Biochemist: This site mixes exposed hydrophobic side chains with acidic ones, beside a strand whose backbone needs hydrogen-bond partners. How does a 69-residue minibinder cover such a surface? The target is a DUF1797 domain-containing protein from Bacillaceae.

Target sequence: MKNEHVKNLLSELCYFDEVDITHTFSVDGIRILQVKCLNIDSQHIFELTYPDSDIVDFHSDIAEAEKAITSIISKGIPA

Starting binder: QMSPLKYLLLLIKLYLVKGENISDDEMRNAMLEFYEEIGEPVEITWTAKKKGKTIIATISKNGVTLRKQ

Modelled complex:
């Protein structure tokens, strides 16, 4: 998934704060990453969840969230 | 002109928040337009919830699935 598509997805997620919405990315039927936009005190925070490891990362900068997502997805896609 | 992703999110909002009767086919078409735009072989699942209603939408190279609960 290209960086510009990830950035657009993140931007649209932040505008869609009226519902509880989670994006799950999968490769070959295996969940590799879940992304959620939290709105705390009028601040957007991206929550990245790694299903296999119970690790949770938080990014307030959309560019940093985009890099993290792209890196994880590209590692999961065969060359 | 509205992007496919923004349109899909609008349909989800109309269903979950406004209670409008959005057809499964209309949602699936919006999902397909978004998948064509991204052009990636990654599978994406949206899980969206509001007021006890849930939509689970999956887009992959094998097609789209939609579940309303």

Structural biologist: The structures and binding effects here are all inferred by computation, and none is measured. The binder's first helix lies against target L9, E12, F16 and E18, its second helix reaches target H5, and its first strand pairs with the target strand from D20 to S26. Each mutation is made in the best binder so far, the reference, and compared with it.

Biochemist: What does I38V do in the second helix?

Structural biologist: Predicted affinity is about the same. Isoleucine rests against target H5 and makes a backbone hydrogen bond to it. The smaller valine loses that bond but touches both H5 and target M1, apparently an even trade, so I38 stays.

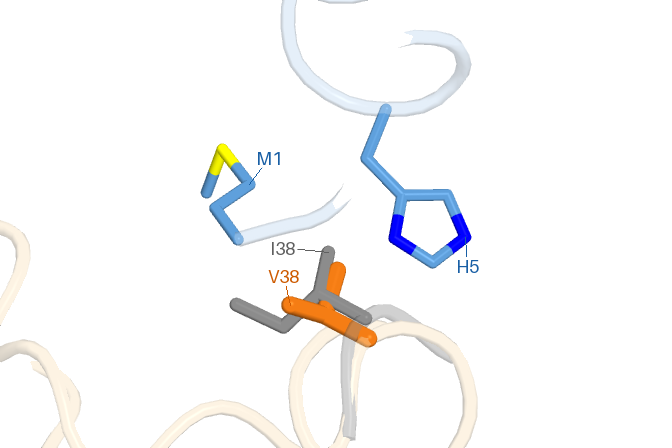
Binder mutation I38V beside target M1 and H5, with the old side chain gray, the new one orange and target residues blue. In every panel, a dashed line is a polar contact in that particular model; the text goes by what most predictions agree on, which may be fewer bonds.

Biochemist: And K13R, in the first helix?

Structural biologist: It scores level with the reference. Arginine keeps the salt bridge to target E18 and the contact with target F16, though it packs less against E18. Either positive side chain seems to serve, and lysine remains.

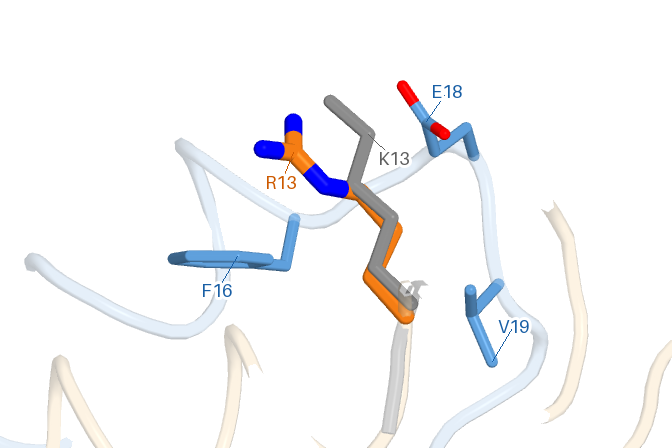
K13R with target F16, E18 and V19.

Biochemist: What about reversing a charge on the strand with K50E?

Structural biologist: Predicted binding hardly changes. Lysine donates a hydrogen bond to the backbone of target E18, whereas glutamate only grazes that residue. The bond appears to contribute little, and the reference stands.

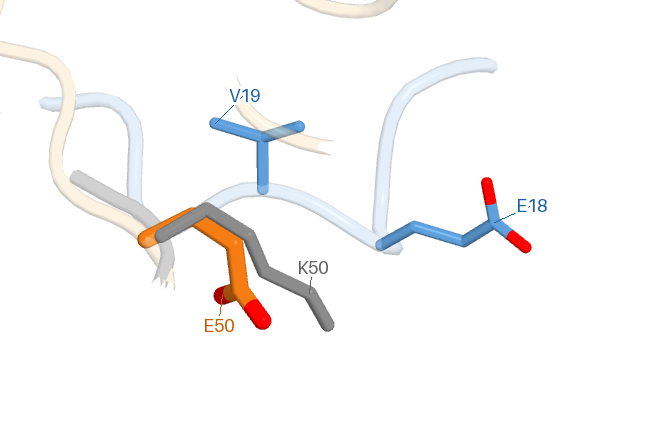
K50E with target E18 and V19.

Biochemist: How does V42I fare, in the loop before the strand?

Structural biologist: It is about as likely to bind, by the model. Valine only skims the target, while the larger isoleucine settles against target F25, I73 and I77. That extra hydrophobic contact brings no clear benefit, so valine is kept.

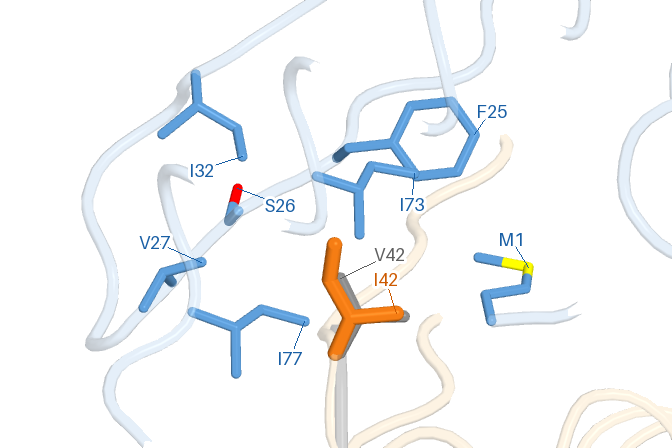
V42I with nearby target residues, including F25, I73 and I77.

Biochemist: Back in the first helix, what happens with L5F?

Structural biologist: Predicted affinity holds steady. Phenylalanine retains leucine's contacts with target L9 and E12 and extends to target H23. There seems to be room for a ring, but the reference is unchanged.

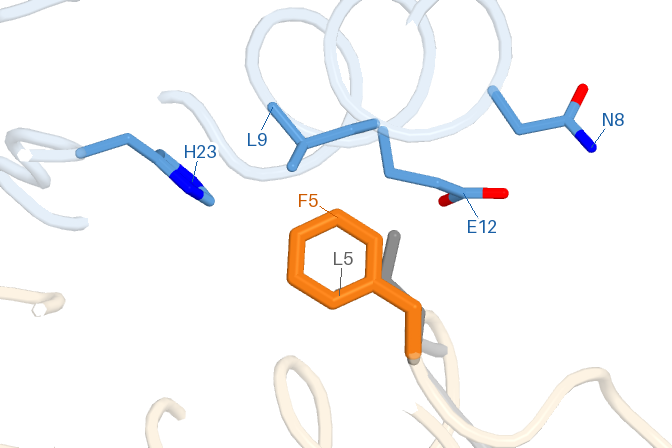
L5F with target N8, L9, E12 and H23.

Biochemist: And L5Y at the same position?

Structural biologist: It also scores alongside the reference. Tyrosine covers target L9 and E12 as leucine does, and adds both packing and a hydrogen bond with target H23. The new bond may only repay the cost of taking polar groups out of water. Leucine stays.

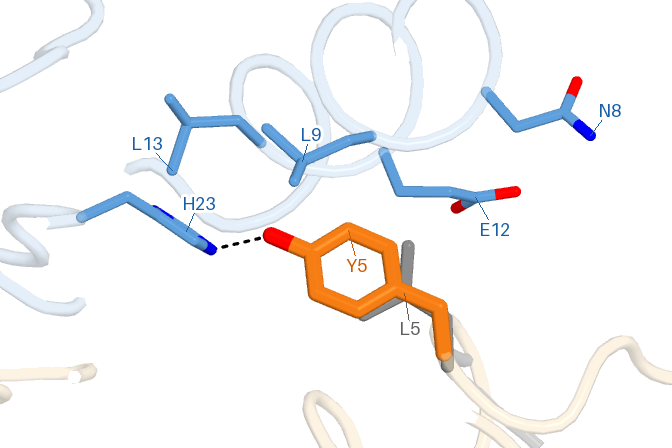
L5Y with target N8, L9, E12, L13 and H23.

Biochemist: What does L10F do, further along that helix?

Structural biologist: It leaves predicted binding much as it is and is not carried forward. Leucine and phenylalanine both merely brush target F16, so the larger side chain finds no real packing.

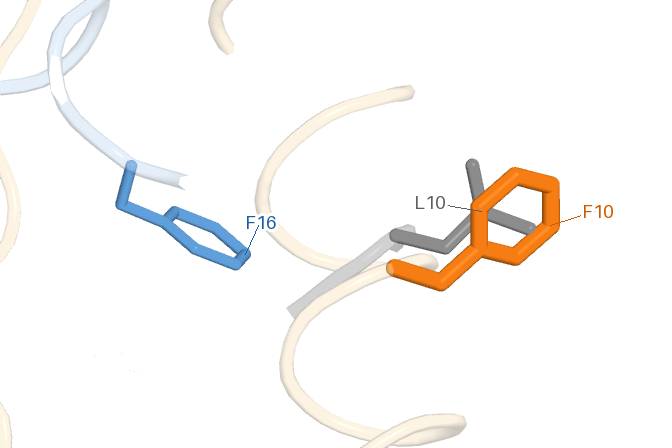
L10F with target F16.

Biochemist: How about K6F, also in the first helix?

Structural biologist: Predicted affinity rises, and this becomes the reference. Lysine lies against target E12 alone, while phenylalanine keeps that contact and adds target Y15 and F16. Binder I44 also trades target M1 for H23. Although a nearby glutamate might suggest a positive charge here, the target's aromatic rings probably make a hydrophobic partner more useful.

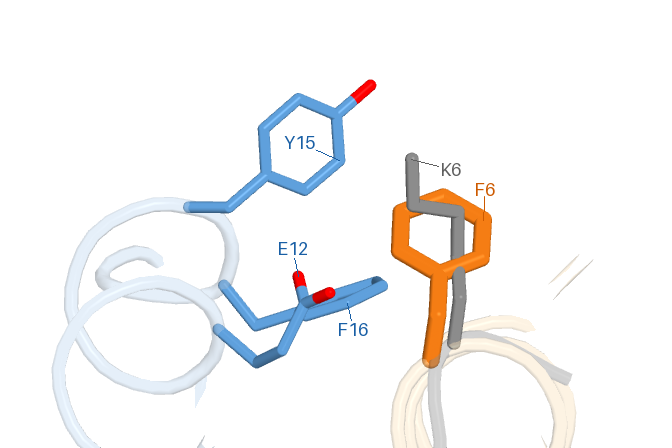
K6F with target E12, Y15 and F16.

Biochemist: What comes of T45I, on the strand?

Structural biologist: It scores about the same as the new reference, so threonine remains. Both residues pair with target T24 through the backbone. Both are also beta-branched and suit a strand, which may explain the tolerance.

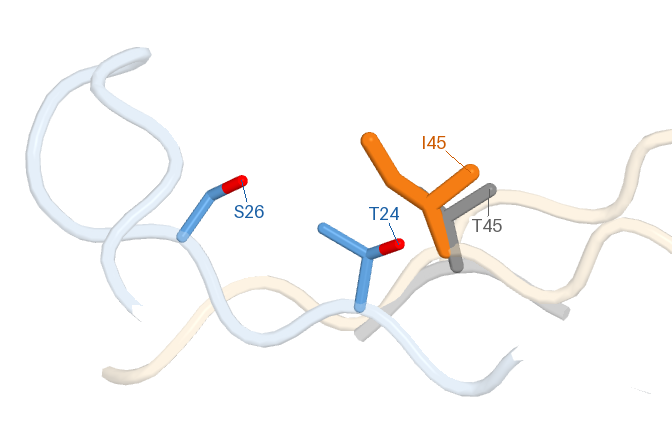
T45I with target T24 and S26.

Biochemist: And L5M, next to the binder's F6?

Structural biologist: Predicted affinity barely moves. The flexible methionine meets target L9 and E12 just as leucine does. Hydrogen bonds to E12 appear from binder S3 and the F6 backbone, but without a clear gain leucine is retained.

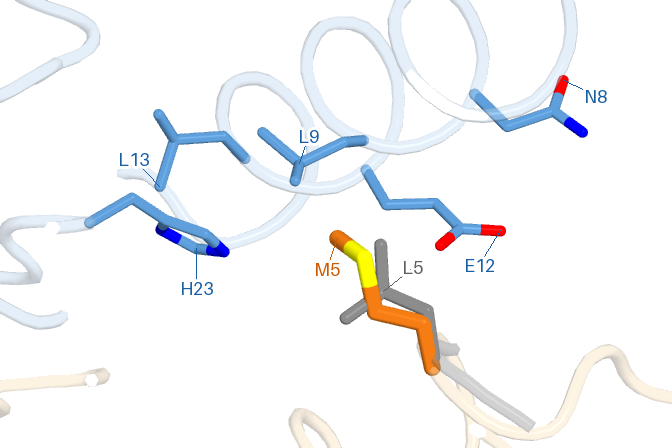
L5M with target N8, L9, E12, L13 and H23.

Biochemist: What does F34Y do in the second helix?

Structural biologist: It is predicted to strengthen binding greatly, and K6F+F34Y becomes the reference. Phenylalanine has no consistent target contact, whereas tyrosine rests against target H23. Binder L9 and A48 also gain contact with target I21, and binder S3 hydrogen-bonds to target E12, while binder I44 leaves target F25. The hydroxyl may suit the polar histidine and help the binder settle, though the contacts do not fully explain so large a gain.

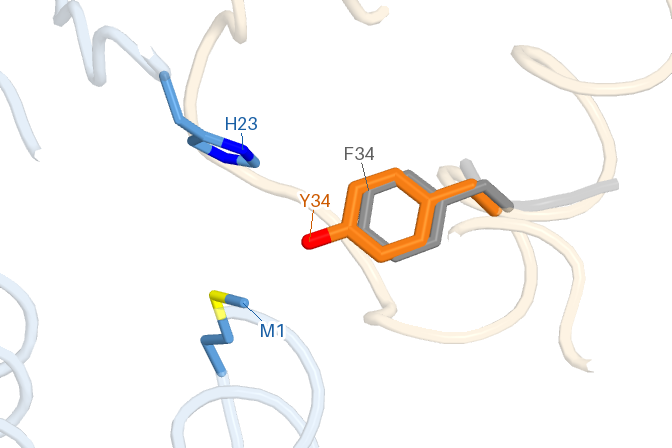
F34Y with target M1 and H23.

Biochemist: What about K50R, which keeps the strand's positive charge?

Structural biologist: The model finds it neither more nor less likely to bind. Arginine loses lysine's hydrogen bond to the target E18 backbone and scarcely reaches that residue. As with glutamate, the loss seems cheap, and K50 stays.

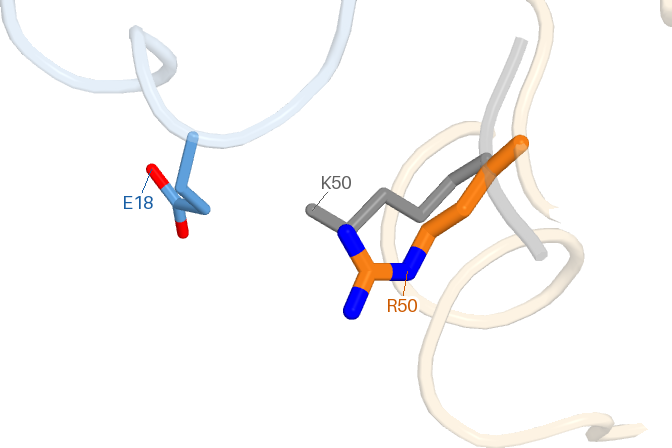
K50R with target E18.

Biochemist: How does W46A turn out, in the middle of the strand?

Structural biologist: It scores roughly level, and the reference stands. Tryptophan packs against target H23 and hydrogen-bonds to it, while alanine only grazes target V19, D20 and I21. The binder shifts, its Y34 and V42 make new contacts with H23, and its E43 loses backbone pairing with target S26. The rearrangement may compensate for the missing ring.

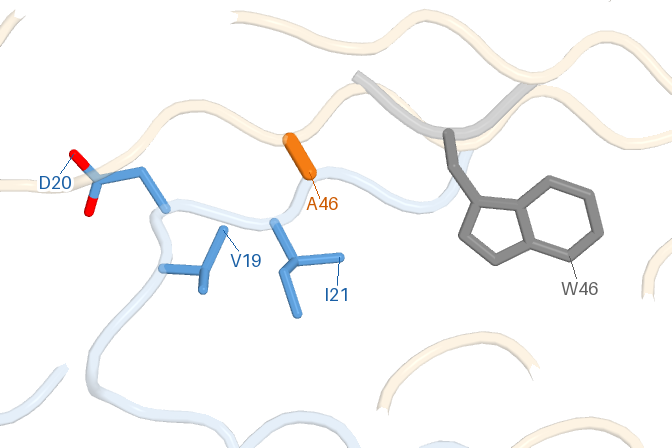
W46A with target V19, D20 and I21, the old binder overlaid on the new pose.

Biochemist: And E40D, in the loop after the second helix?

Structural biologist: Predicted affinity is essentially unchanged. In this reference glutamate hardly reaches target M1, while the shorter aspartate lies against it and hydrogen-bonds to its backbone. A chain end may be too mobile to reward that, and E40 is kept.

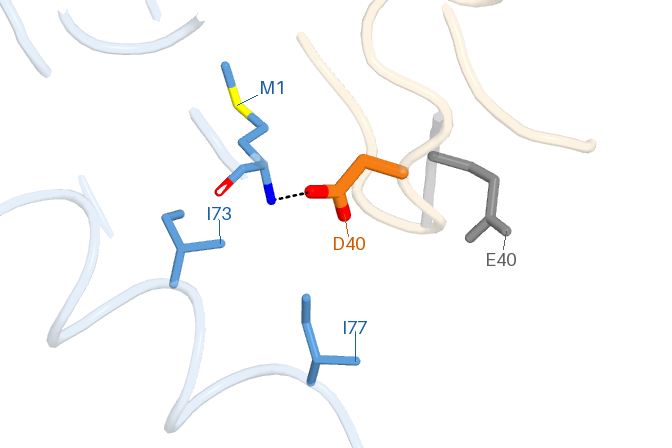
E40D with target M1, I73 and I77.

Biochemist: What happens in the trial of T47P, on the strand?

Structural biologist: Predicted affinity falls, so threonine stays. T47 pairs with the backbone of target T22, whereas proline loses that pairing and leans on target D20. The binder shifts, and its E43 pairs with target T24 instead of S26. Proline has no amide hydrogen to donate and constrains the backbone, which probably upsets the strand's alignment.

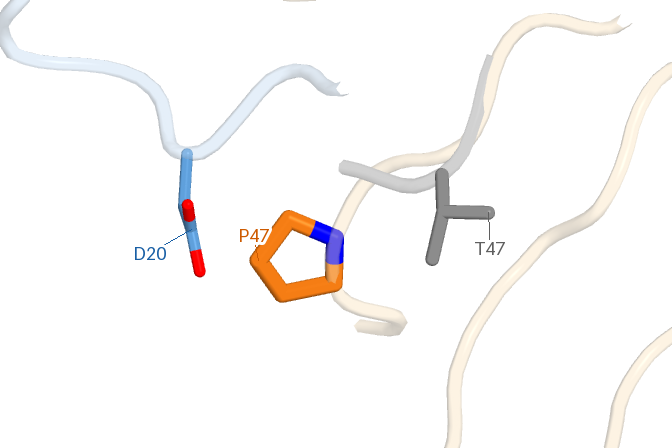
T47P with target D20, the old binder overlaid on the new pose.

Biochemist: And W46S, one position earlier?

Structural biologist: It scores above the reference and is carried forward. Serine keeps a hydrogen bond to target H23 without tryptophan's packing. Binder Y34 and I44 stop packing against H23 too, and binder L9 leaves target I21, but binder V42 gains target M1 and I44 gains target M1 and F25. Since alanine gives no gain, the benefit plausibly comes from shedding bulk while preserving the hydrogen bond.

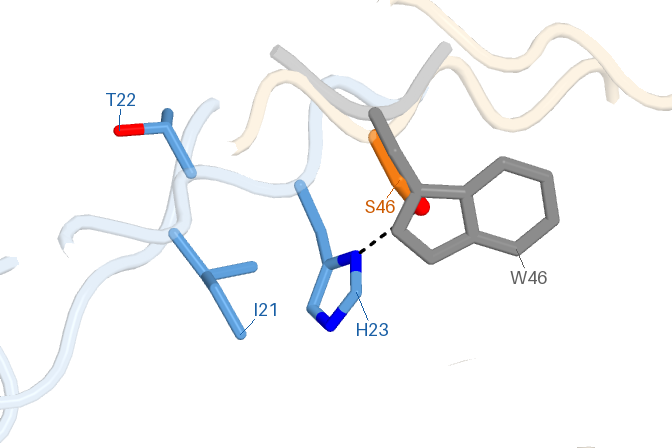
W46S with target I21, T22 and H23.

Biochemist: Which design ranks highest overall?

Structural biologist: K6F+F34Y+W46S, which scores far above the start and has a confidently predicted interface.

Final binder: QMSPLFYLLLLIKLYLVKGENISDDEMRNAMLEYYEEIGEPVEITSTAKKKGKTIIATISKNGVTLRKQ

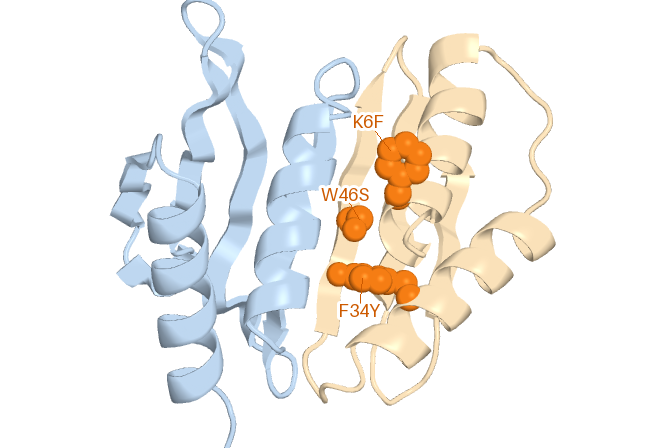
The whole final complex, with the target pale blue, the binder pale orange and the side chains changed by K6F+F34Y+W46S as orange spheres.

Biochemist: So what does this target want from a binder?

Structural biologist: The predictions favor a hydrophobic face on the first helix, with binder L5, F6, L9 and L10 covering target L9, E12, Y15 and F16. Phenylalanine is preferred to lysine at binder position 6, while either lysine or arginine at 13 can pair with target E18. At binder position 34 they favor tyrosine over phenylalanine, although its packing against target H23 does not persist in the final design.

They also favor an unbroken strand, with binder positions 43, 45, 47 and 49 pairing through the backbone with target S26, T24, T22 and D20. Binder V42 and I44 supply hydrophobic contact with target M1 and F25, and a small hydrogen-bonding side chain at 46 suits target H23. They argue against proline in that strand, at least at 47, and against assuming that extra contacts help, since those added at binder positions 5, 40 and 42 leave predicted affinity about where it is.